Side-chain choices in a nanobody against Arabidopsis FAD synthetase 1

The target is chloroplastic FAD synthetase 1 (RIBF1) of Arabidopsis thaliana, an enzyme that converts FMN to FAD.

Target sequence: AEGLSPVAGGIVALGKFDALHIGHRELAIQAARIGTPYLLSFVGLAEVLGWKPRAPIVAKCDRKRVLSSWASYCGNIAPVEFEIEFASVRHLNPQQFVEKLSRELRVCGVVAGENYRFGYRASGDASELVRLCKDFGISAYIINSVMDKNQVSVNTEEEDSKSKERGQVSSTRVRHALAAGDVRYVTELLGRPHRVISRTRTQDLTSKRGRISLQTSSLLNLPPGNGVYKACSLIVGDKHPISCKVIVDTSNLYIETEEERFHNSDESQEFQLLGIEFG

The site consists mostly of loops, with some helical segments, and mixes hydrophobic, polar and charged side chains. The binder is a nanobody, a single antibody domain with three variable loops, CDR1 to CDR3.

Starting nanobody: ELQLVESGGGLVQAGGSLTVSCAASGFTFDYDAMGWSRQAPGKERELVAAISSNGNTWYADTVKGRFTISRDNAKNTLYLQMNSLKPEDTAMYYCAAKPSLLGFDISEDFDYWGQGTQVTVSG

Structure prediction before any mutation:
Amino acid sequence: AEGLSPVAGGIVALGKFDALHIGHRELAIQAARIGTPYLLSFVGLAEVLGWKPRAPIVAKCDRKRVLSSWASYCGNIAPVEFEIEFASVRHLNPQQFVEKLSRELRVCGVVAGENYRFGYRASGDASELVRLCKDFGISAYIINSVMDKNQVSVNTEEEDSKSKERGQVSSTRVRHALAAGDVRYVTELLGRPHRVISRTRTQDLTSKRGRISLQTSSLLNLPPGNGVYKACSLIVGDKHPISCKVIVDTSNLYIETEEERFHNSDESQEFQLLGIEFG
Amino acid sequence: ELQLVESGGGLVQAGGSLTVSCAASGFTFDYDAMGWSRQAPGKERELVAAISSNGNTWYADTVKGRFTISRDNAKNTLYLQMNSLKPEDTAMYYCAAKPSLLGFDISEDFDYWGQGTQVTVSG
Repeated sequence: AEGLSPVAGGIVALGKFDALHIGHRELAIQAARIGTPYLLSFVGLAEVLGWKPRAPIVAKCDRKRVLSSWASYCGNIAPVEFEIEFASVRHLNPQQFVEKLSRELRVCGVVAGENYRFGYRASGDASELVRLCKDFGISAYIINSVMDKNQVSVNTEEEDSKSKERGQVSSTRVRHALAAGDVRYVTELLGRPHRVISRTRTQDLTSKRGRISLQTSSLLNLPPGNGVYKACSLIVGDKHPISCKVIVDTSNLYIETEEERFHNSDESQEFQLLGIEFG
Repeated sequence: ELQLVESGGGLVQAGGSLTVSCAASGFTFDYDAMGWSRQAPGKERELVAAISSNGNTWYADTVKGRFTISRDNAKNTLYLQMNSLKPEDTAMYYCAAKPSLLGFDISEDFDYWGQGTQVTVSG
């Protein structure tokens, strides 16, 4: 037997977890109600498919922090990501995929959304997942889509009513909201403020007249659209967040703060990770 | 590389029909899914229809029964046949694609988008 699988005996949430939004969080919550929660992620897609890479919604280095923040929803057990090389599984049909989950990875159960598709050419759906999991002796739980909170009606007085269009929380909605600069809506979709990570030379962290200037090319994940964002926080290492204003344009991101003596450690590190929270 | 180019938008009277199309280029038409999204002025983008590479379809409740998505793999072209059009169908319509992946939510995980084609329904 293969008792060394990192996800053996666990409950694996299935999907594409690019945004770690509240719909993704719900899958993790449901997995945690049943057993030890994992998220199954695929890596290496762009290389195999020849795609141009896109900026991720969540910086890879920030994903563990986000997942750790879900521990309070998950019975004090933060879900863990397990990564599979896409090249190794890209041609598996639905039965072969479930067989891998059962026999190689030794999972006890899976959690997936109602619109889940899997297997080569997306030939399997959620009902087939349930059937195949039963055949291979693992539990399958299908979870209803999480809907956009701004479509949850209150009984409104001014007829800005629930007749508004409903929508599923999705990575596409997050990307559009970011592009529009609607960071409040992004916070609602993600269940947390959006955090942008920059890999910044230590020498570039020196404030000049209360302003730090960063190139957008130094960002590790997707910033909001061009604009001025007044209620932001700057995070440098383990220090207390610093209130700031952030100006985003096509090539640069400017951070304005009252702290002119802002700087980090002197000489031992050539680069540092800088966090910028919007909203 | 992947390019998605929409065409066929225009002005149509309420109750009428219109077909929009999307030409895909830059790699093979062997996608897990393609779809159509729309965005009306002042509203958020809404996925209206999706089709997997093996022909399975999905439709938003707002268009079910009136819109039909189809694909022609030989021509690398995606279509949306829109019947019984209403003024609230007025929107920019965007083509989307999801290249081959092992697993995804058909209604969520589109990676590539075209520039859009305007559909305006009057009356």

Every structure and outcome here expresses a computer model's judgment of the interface, and none comes from an experiment. Each design is made from the best one so far, called the template, and compared with it. Residues are numbered sequentially along each chain, not by an antibody scheme.

1. Phe104→Tyr adds a hydroxyl to an aromatic ring in CDR3. The starting nanobody cannot be placed reliably on the target, so the phenylalanine's partners are unknown. The design underperforms in silico and is set aside. Its placement is also uncertain, leaving no structural explanation.

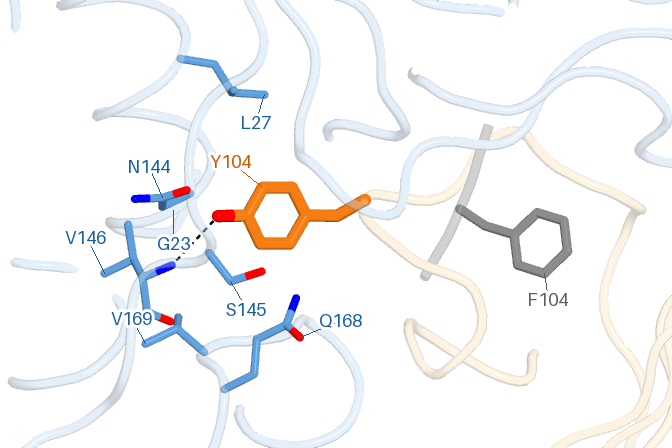
Phe104→Tyr, with the old binder laid onto the new pose, shows the old side chain in gray, the new in orange and target residues including Ser145, Gln168 and Val169 in blue. In every panel, a dashed line is a polar contact in that particular model; the discussion ignores those that don't recur across predictions.

2. Pro99→Met exchanges a rigid CDR3 residue, whose contacts are likewise unknown, for a flexible one. The predicted effect is negative, and the starting sequence remains the template. Again there is no trustworthy pose to interpret.

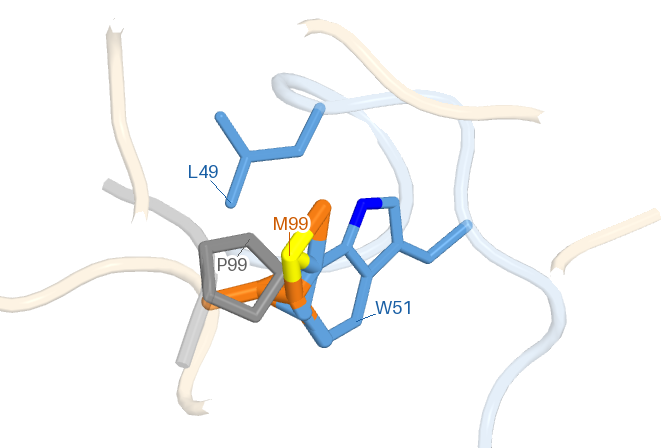
Pro99→Met is shown with target Leu49 and Trp51.

3. Asn54→Gly removes a CDR2 side chain that has no assignable partners. The mutation is predicted to stabilize the complex greatly, and this design becomes the template. The nanobody now has a well-defined pose, in which its Gly54 forms a backbone-to-backbone hydrogen bond with target Arg121. Glycine's small size and conformational freedom probably let the two loops approach closely.

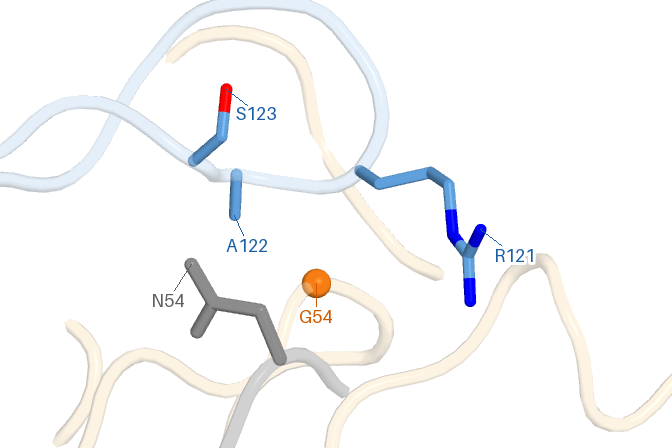
Asn54→Gly appears beside target Arg121, Ala122 and Ser123.

4. Pro99→Leu alters the CDR3 proline, which in this template rests against target Leu49 and Trp51. The design underperforms in silico and is dropped. Leucine keeps only the Trp51 contact. Elsewhere, binder Asp30 gains target Tyr120, but binder Asp32 loses Trp51 and binder Asp111 loses its packing against target Arg54. These scattered changes suggest that proline helps set the loop's shape.

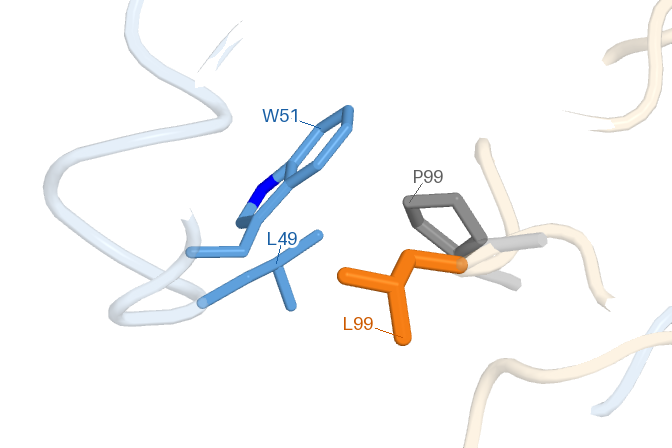
Pro99→Leu is drawn with target Leu49 and Trp51.

5. Leu101→Trp enlarges a CDR3 residue that touches target Leu45. It is predicted to destabilize the complex, so leucine stays. Tryptophan reaches target Phe42, Phe86, Val89, Phe97 and Tyr120 and hydrogen-bonds to the backbone of Leu92 and Gly119. However, binder Leu102 loses its packing against target Val89, as does binder Ser52 against target Ala122. The large ring may fit only at its neighbors' expense.

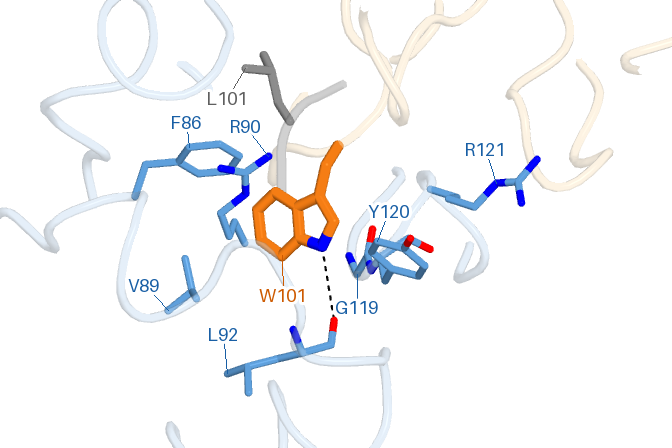
Leu101→Trp is shown among target residues including Phe86, Val89, Leu92 and Tyr120.

6. Leu101→His puts a small, polar ring in place of the same leucine beside target Leu45. The predicted effect is about neutral, and the template is unchanged. Histidine lies against target Leu49, and its backbone bonds to that of target Ala122. Binder Pro99 loses Leu49 and binder Asp105 loses target Asn115, so gains and losses may cancel.

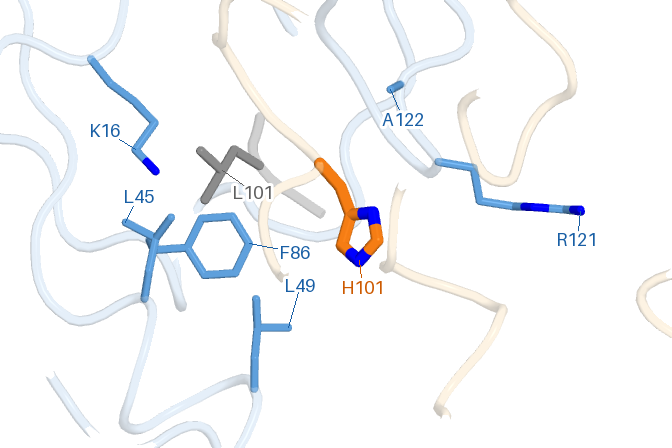
Leu101→His appears with target residues including Leu45, Leu49 and Ala122.

7. Leu101→Tyr offers target Leu45 a phenol ring instead of the leucine. This design outperforms the template in silico and replaces it. Tyrosine keeps Leu45 and adds target Lys16 and Phe86. Binder Tyr31 gains a hydrogen bond to target Arg90, while binder Asp109 loses one to target Ser171. Tyrosine plausibly covers this largely hydrophobic patch better than leucine or histidine, without tryptophan's bulk.

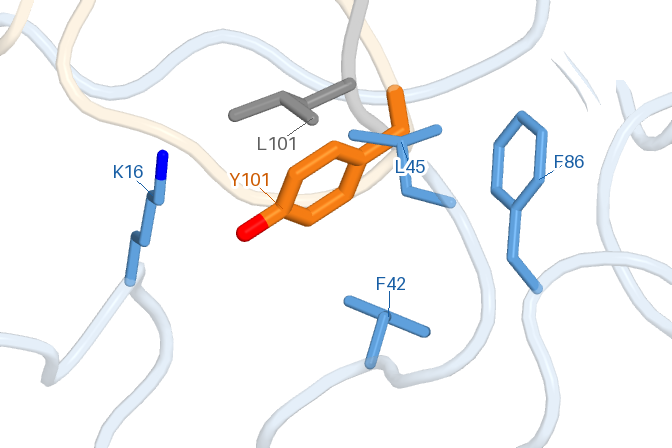
Leu101→Tyr is shown with target Lys16, Phe42, Leu45 and Phe86.

8. Gly103→Asp adds a charged side chain where the CDR3 backbone hydrogen-bonds to the backbone of target Arg117. The predicted effect is strongly negative, and glycine is retained. The nanobody no longer has a reliable placement. Such close backbone pairing probably leaves no room for aspartate, however attractive a nearby arginine may seem.

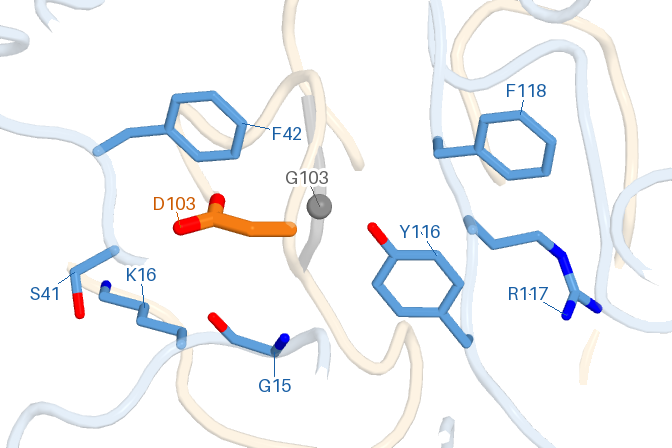
Gly103→Asp is drawn with target residues including Lys16, Phe42 and Arg117.

9. Ser52→Thr and Asn56→Ser change CDR2 together. The original serine touches target Ala122 and hydrogen-bonds to the backbone of Arg121 and Ala122. The asparagine lies against target Arg117, bonding to it and to the backbone of target Ser123. The pair is predicted to stabilize the complex, and both mutations are carried forward. Binder Thr52 preserves the old contacts, Ser56 keeps only the hydrogen bond to Arg117, and binder Ile106 gains packing against target Asn115. The local contacts do not explain the improvement, and neither mutation can be credited alone.

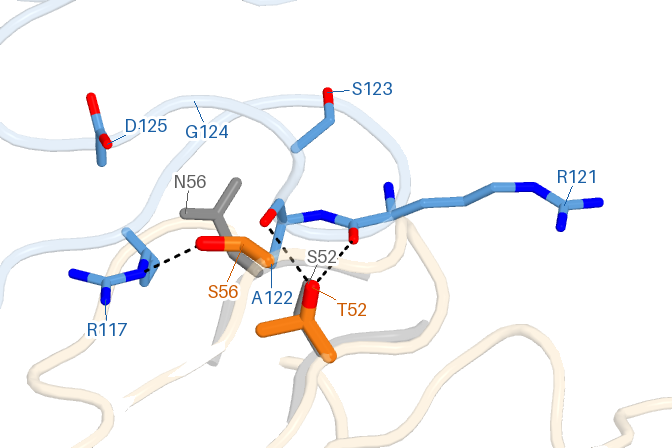
Ser52→Thr and Asn56→Ser appear with target Arg117 and the stretch from Arg121 to Asp125.

10. Ser100→Trp places a large ring at a CDR3 position that only grazes target Leu45 and Leu49. In silico the design underperforms, and it is not kept. Tryptophan settles against target Lys16 and Leu45, the very residues that binder Tyr101 now loses. It seems to compete with its neighbor for the same surface.

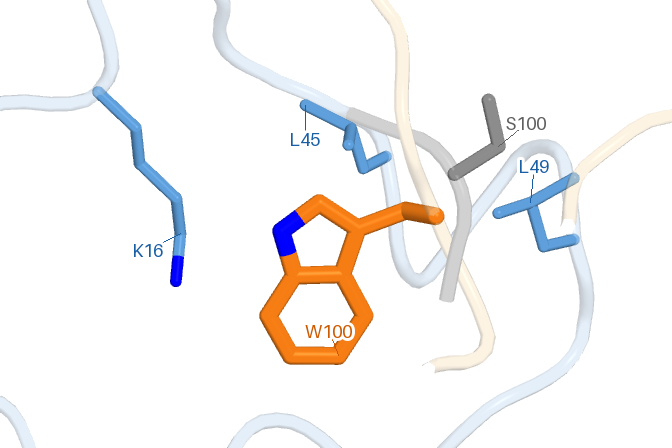
Ser100→Trp is shown beside target Lys16, Leu45 and Leu49.

11. Asp32→Tyr changes a CDR1 residue with no consistent target contact in this template. The predicted effect is positive, giving a new template. Tyrosine packs against target Trp51, and the pose shifts: binder Tyr101 trades target Lys16 and Leu45 for Leu49 and Trp51. An aromatic ring likely suits the tryptophan better than a carboxylate does, though the shift may also contribute.

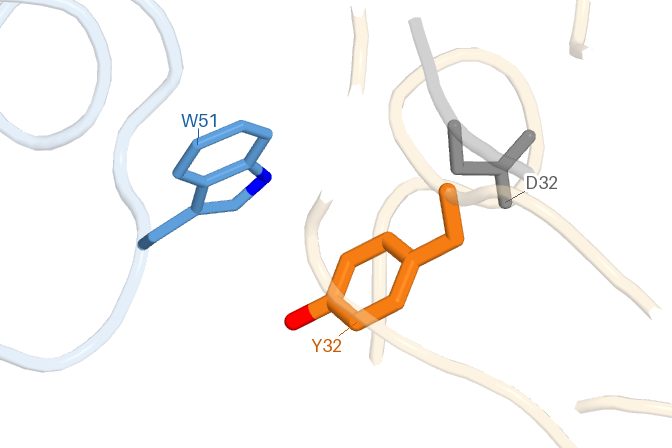
Asp32→Tyr is drawn with target Trp51.

12. Pro99→Val puts a branched side chain in place of the CDR3 proline, which now touches target Trp51. The mutation is predicted to destabilize the complex severely, so proline remains. Valine contacts both Leu49 and Trp51, but binder Tyr31 loses target Leu49 and Arg90, and binder Tyr32 loses Trp51. Since methionine and leucine also underperform here, proline's backbone constraint probably matters more than hydrophobic contact alone.

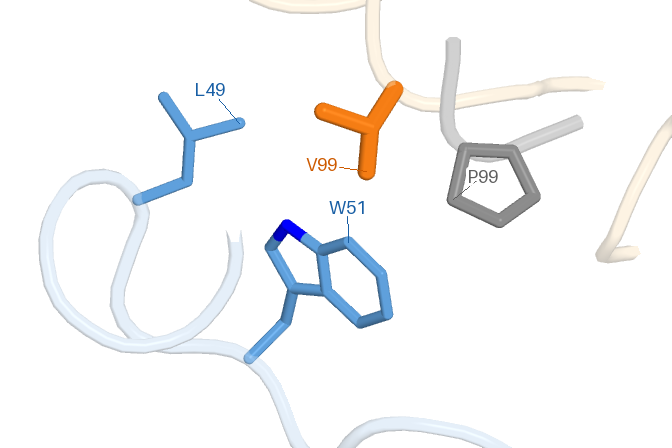
Pro99→Val appears with target Leu49 and Trp51.

13. Thr57→Tyr enlarges a CDR2 residue whose backbone hydrogen-bonds to target Arg117. The design underperforms in silico, and the template stands. That bond survives, but the ring finds no partner. Farther away, binder Lys43 gains a salt bridge to target Glu165, while binder Asp109 loses one to target Arg173. The cost may therefore be indirect.

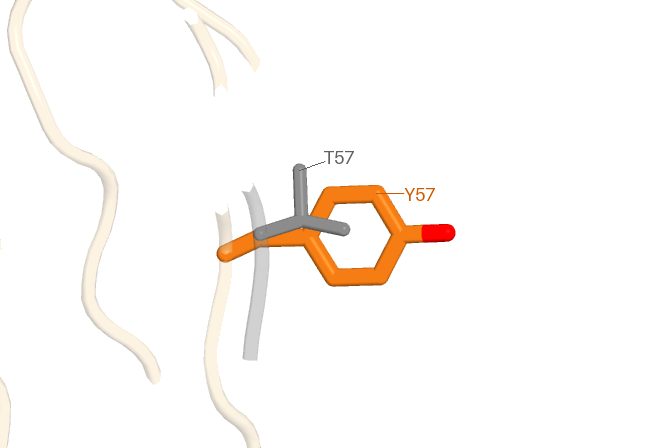
Thr57→Tyr is shown with no target residue near enough to draw.

14. Trp58→Asp replaces a CDR2 ring that hydrogen-bonds to target Asn115 with a short, acidic side chain. The predicted effect is large and negative, so tryptophan is kept. Aspartate only brushes target Asn115 and Arg117, and the salt bridge from binder Asp30 to target Arg121 disappears. Tryptophan's reach and its hydrogen-bond donor, both absent in aspartate, likely help hold the pose.

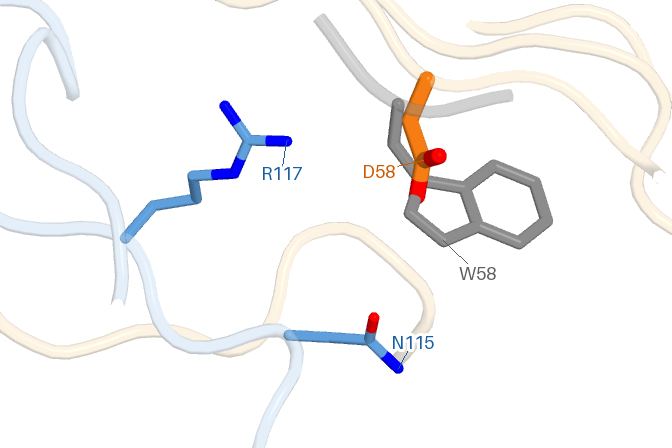
Trp58→Asp is drawn with target Asn115 and Arg117.

The best design overall is design 11, which is predicted to form a far more stable complex than the starting nanobody and has a confidently modelled interface. It carries Asp32→Tyr, Ser52→Thr, Asn54→Gly, Asn56→Ser and Leu101→Tyr.

Final nanobody: ELQLVESGGGLVQAGGSLTVSCAASGFTFDYYAMGWSRQAPGKERELVAAITSGGSTWYADTVKGRFTISRDNAKNTLYLQMNSLKPEDTAMYYCAAKPSYLGFDISEDFDYWGQGTQVTVSG

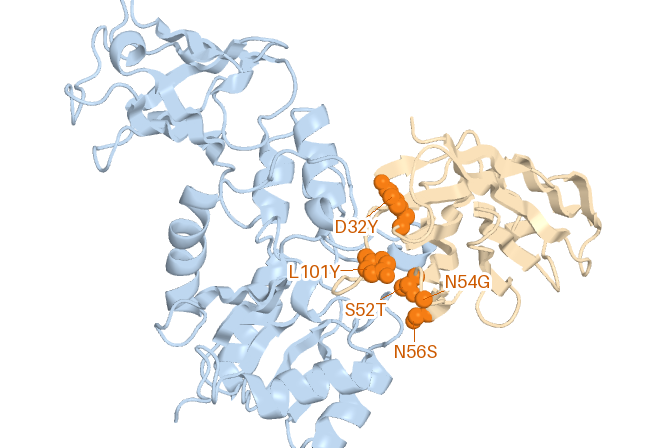
The whole final complex shows the target in pale blue, the binder in pale orange and the side chains that differ from the start as orange spheres.

Against this target, the predictions favor a binder whose backbone lies close to the loop running from target Asn115 to Ser123. That means glycine at binder positions 54 and 103, tryptophan at 58 and, tested only as a pair, threonine at 52 with serine at 56. For the hydrophobic surface around target Leu49, Trp51 and Phe86, they favor tyrosines at binder positions 32 and 101, with proline at 99. In the final model, binder Leu102 also packs against target Phe42 and Phe86, and binder Asp30, Asp109 and Asp111 pair with target Arg121, Arg173 and Arg54, respectively, although no design tests these positions.

The predictions argue most strongly against aspartate at binder position 58 or 103 and valine at 99. They also disfavor leucine or methionine at 99, tryptophan at 100 or 101, tyrosine at 57 and, at least in the starting sequence, tyrosine at 104. A larger side chain is best judged by its effect on the whole modelled interface, since its new contacts can cost its neighbors theirs.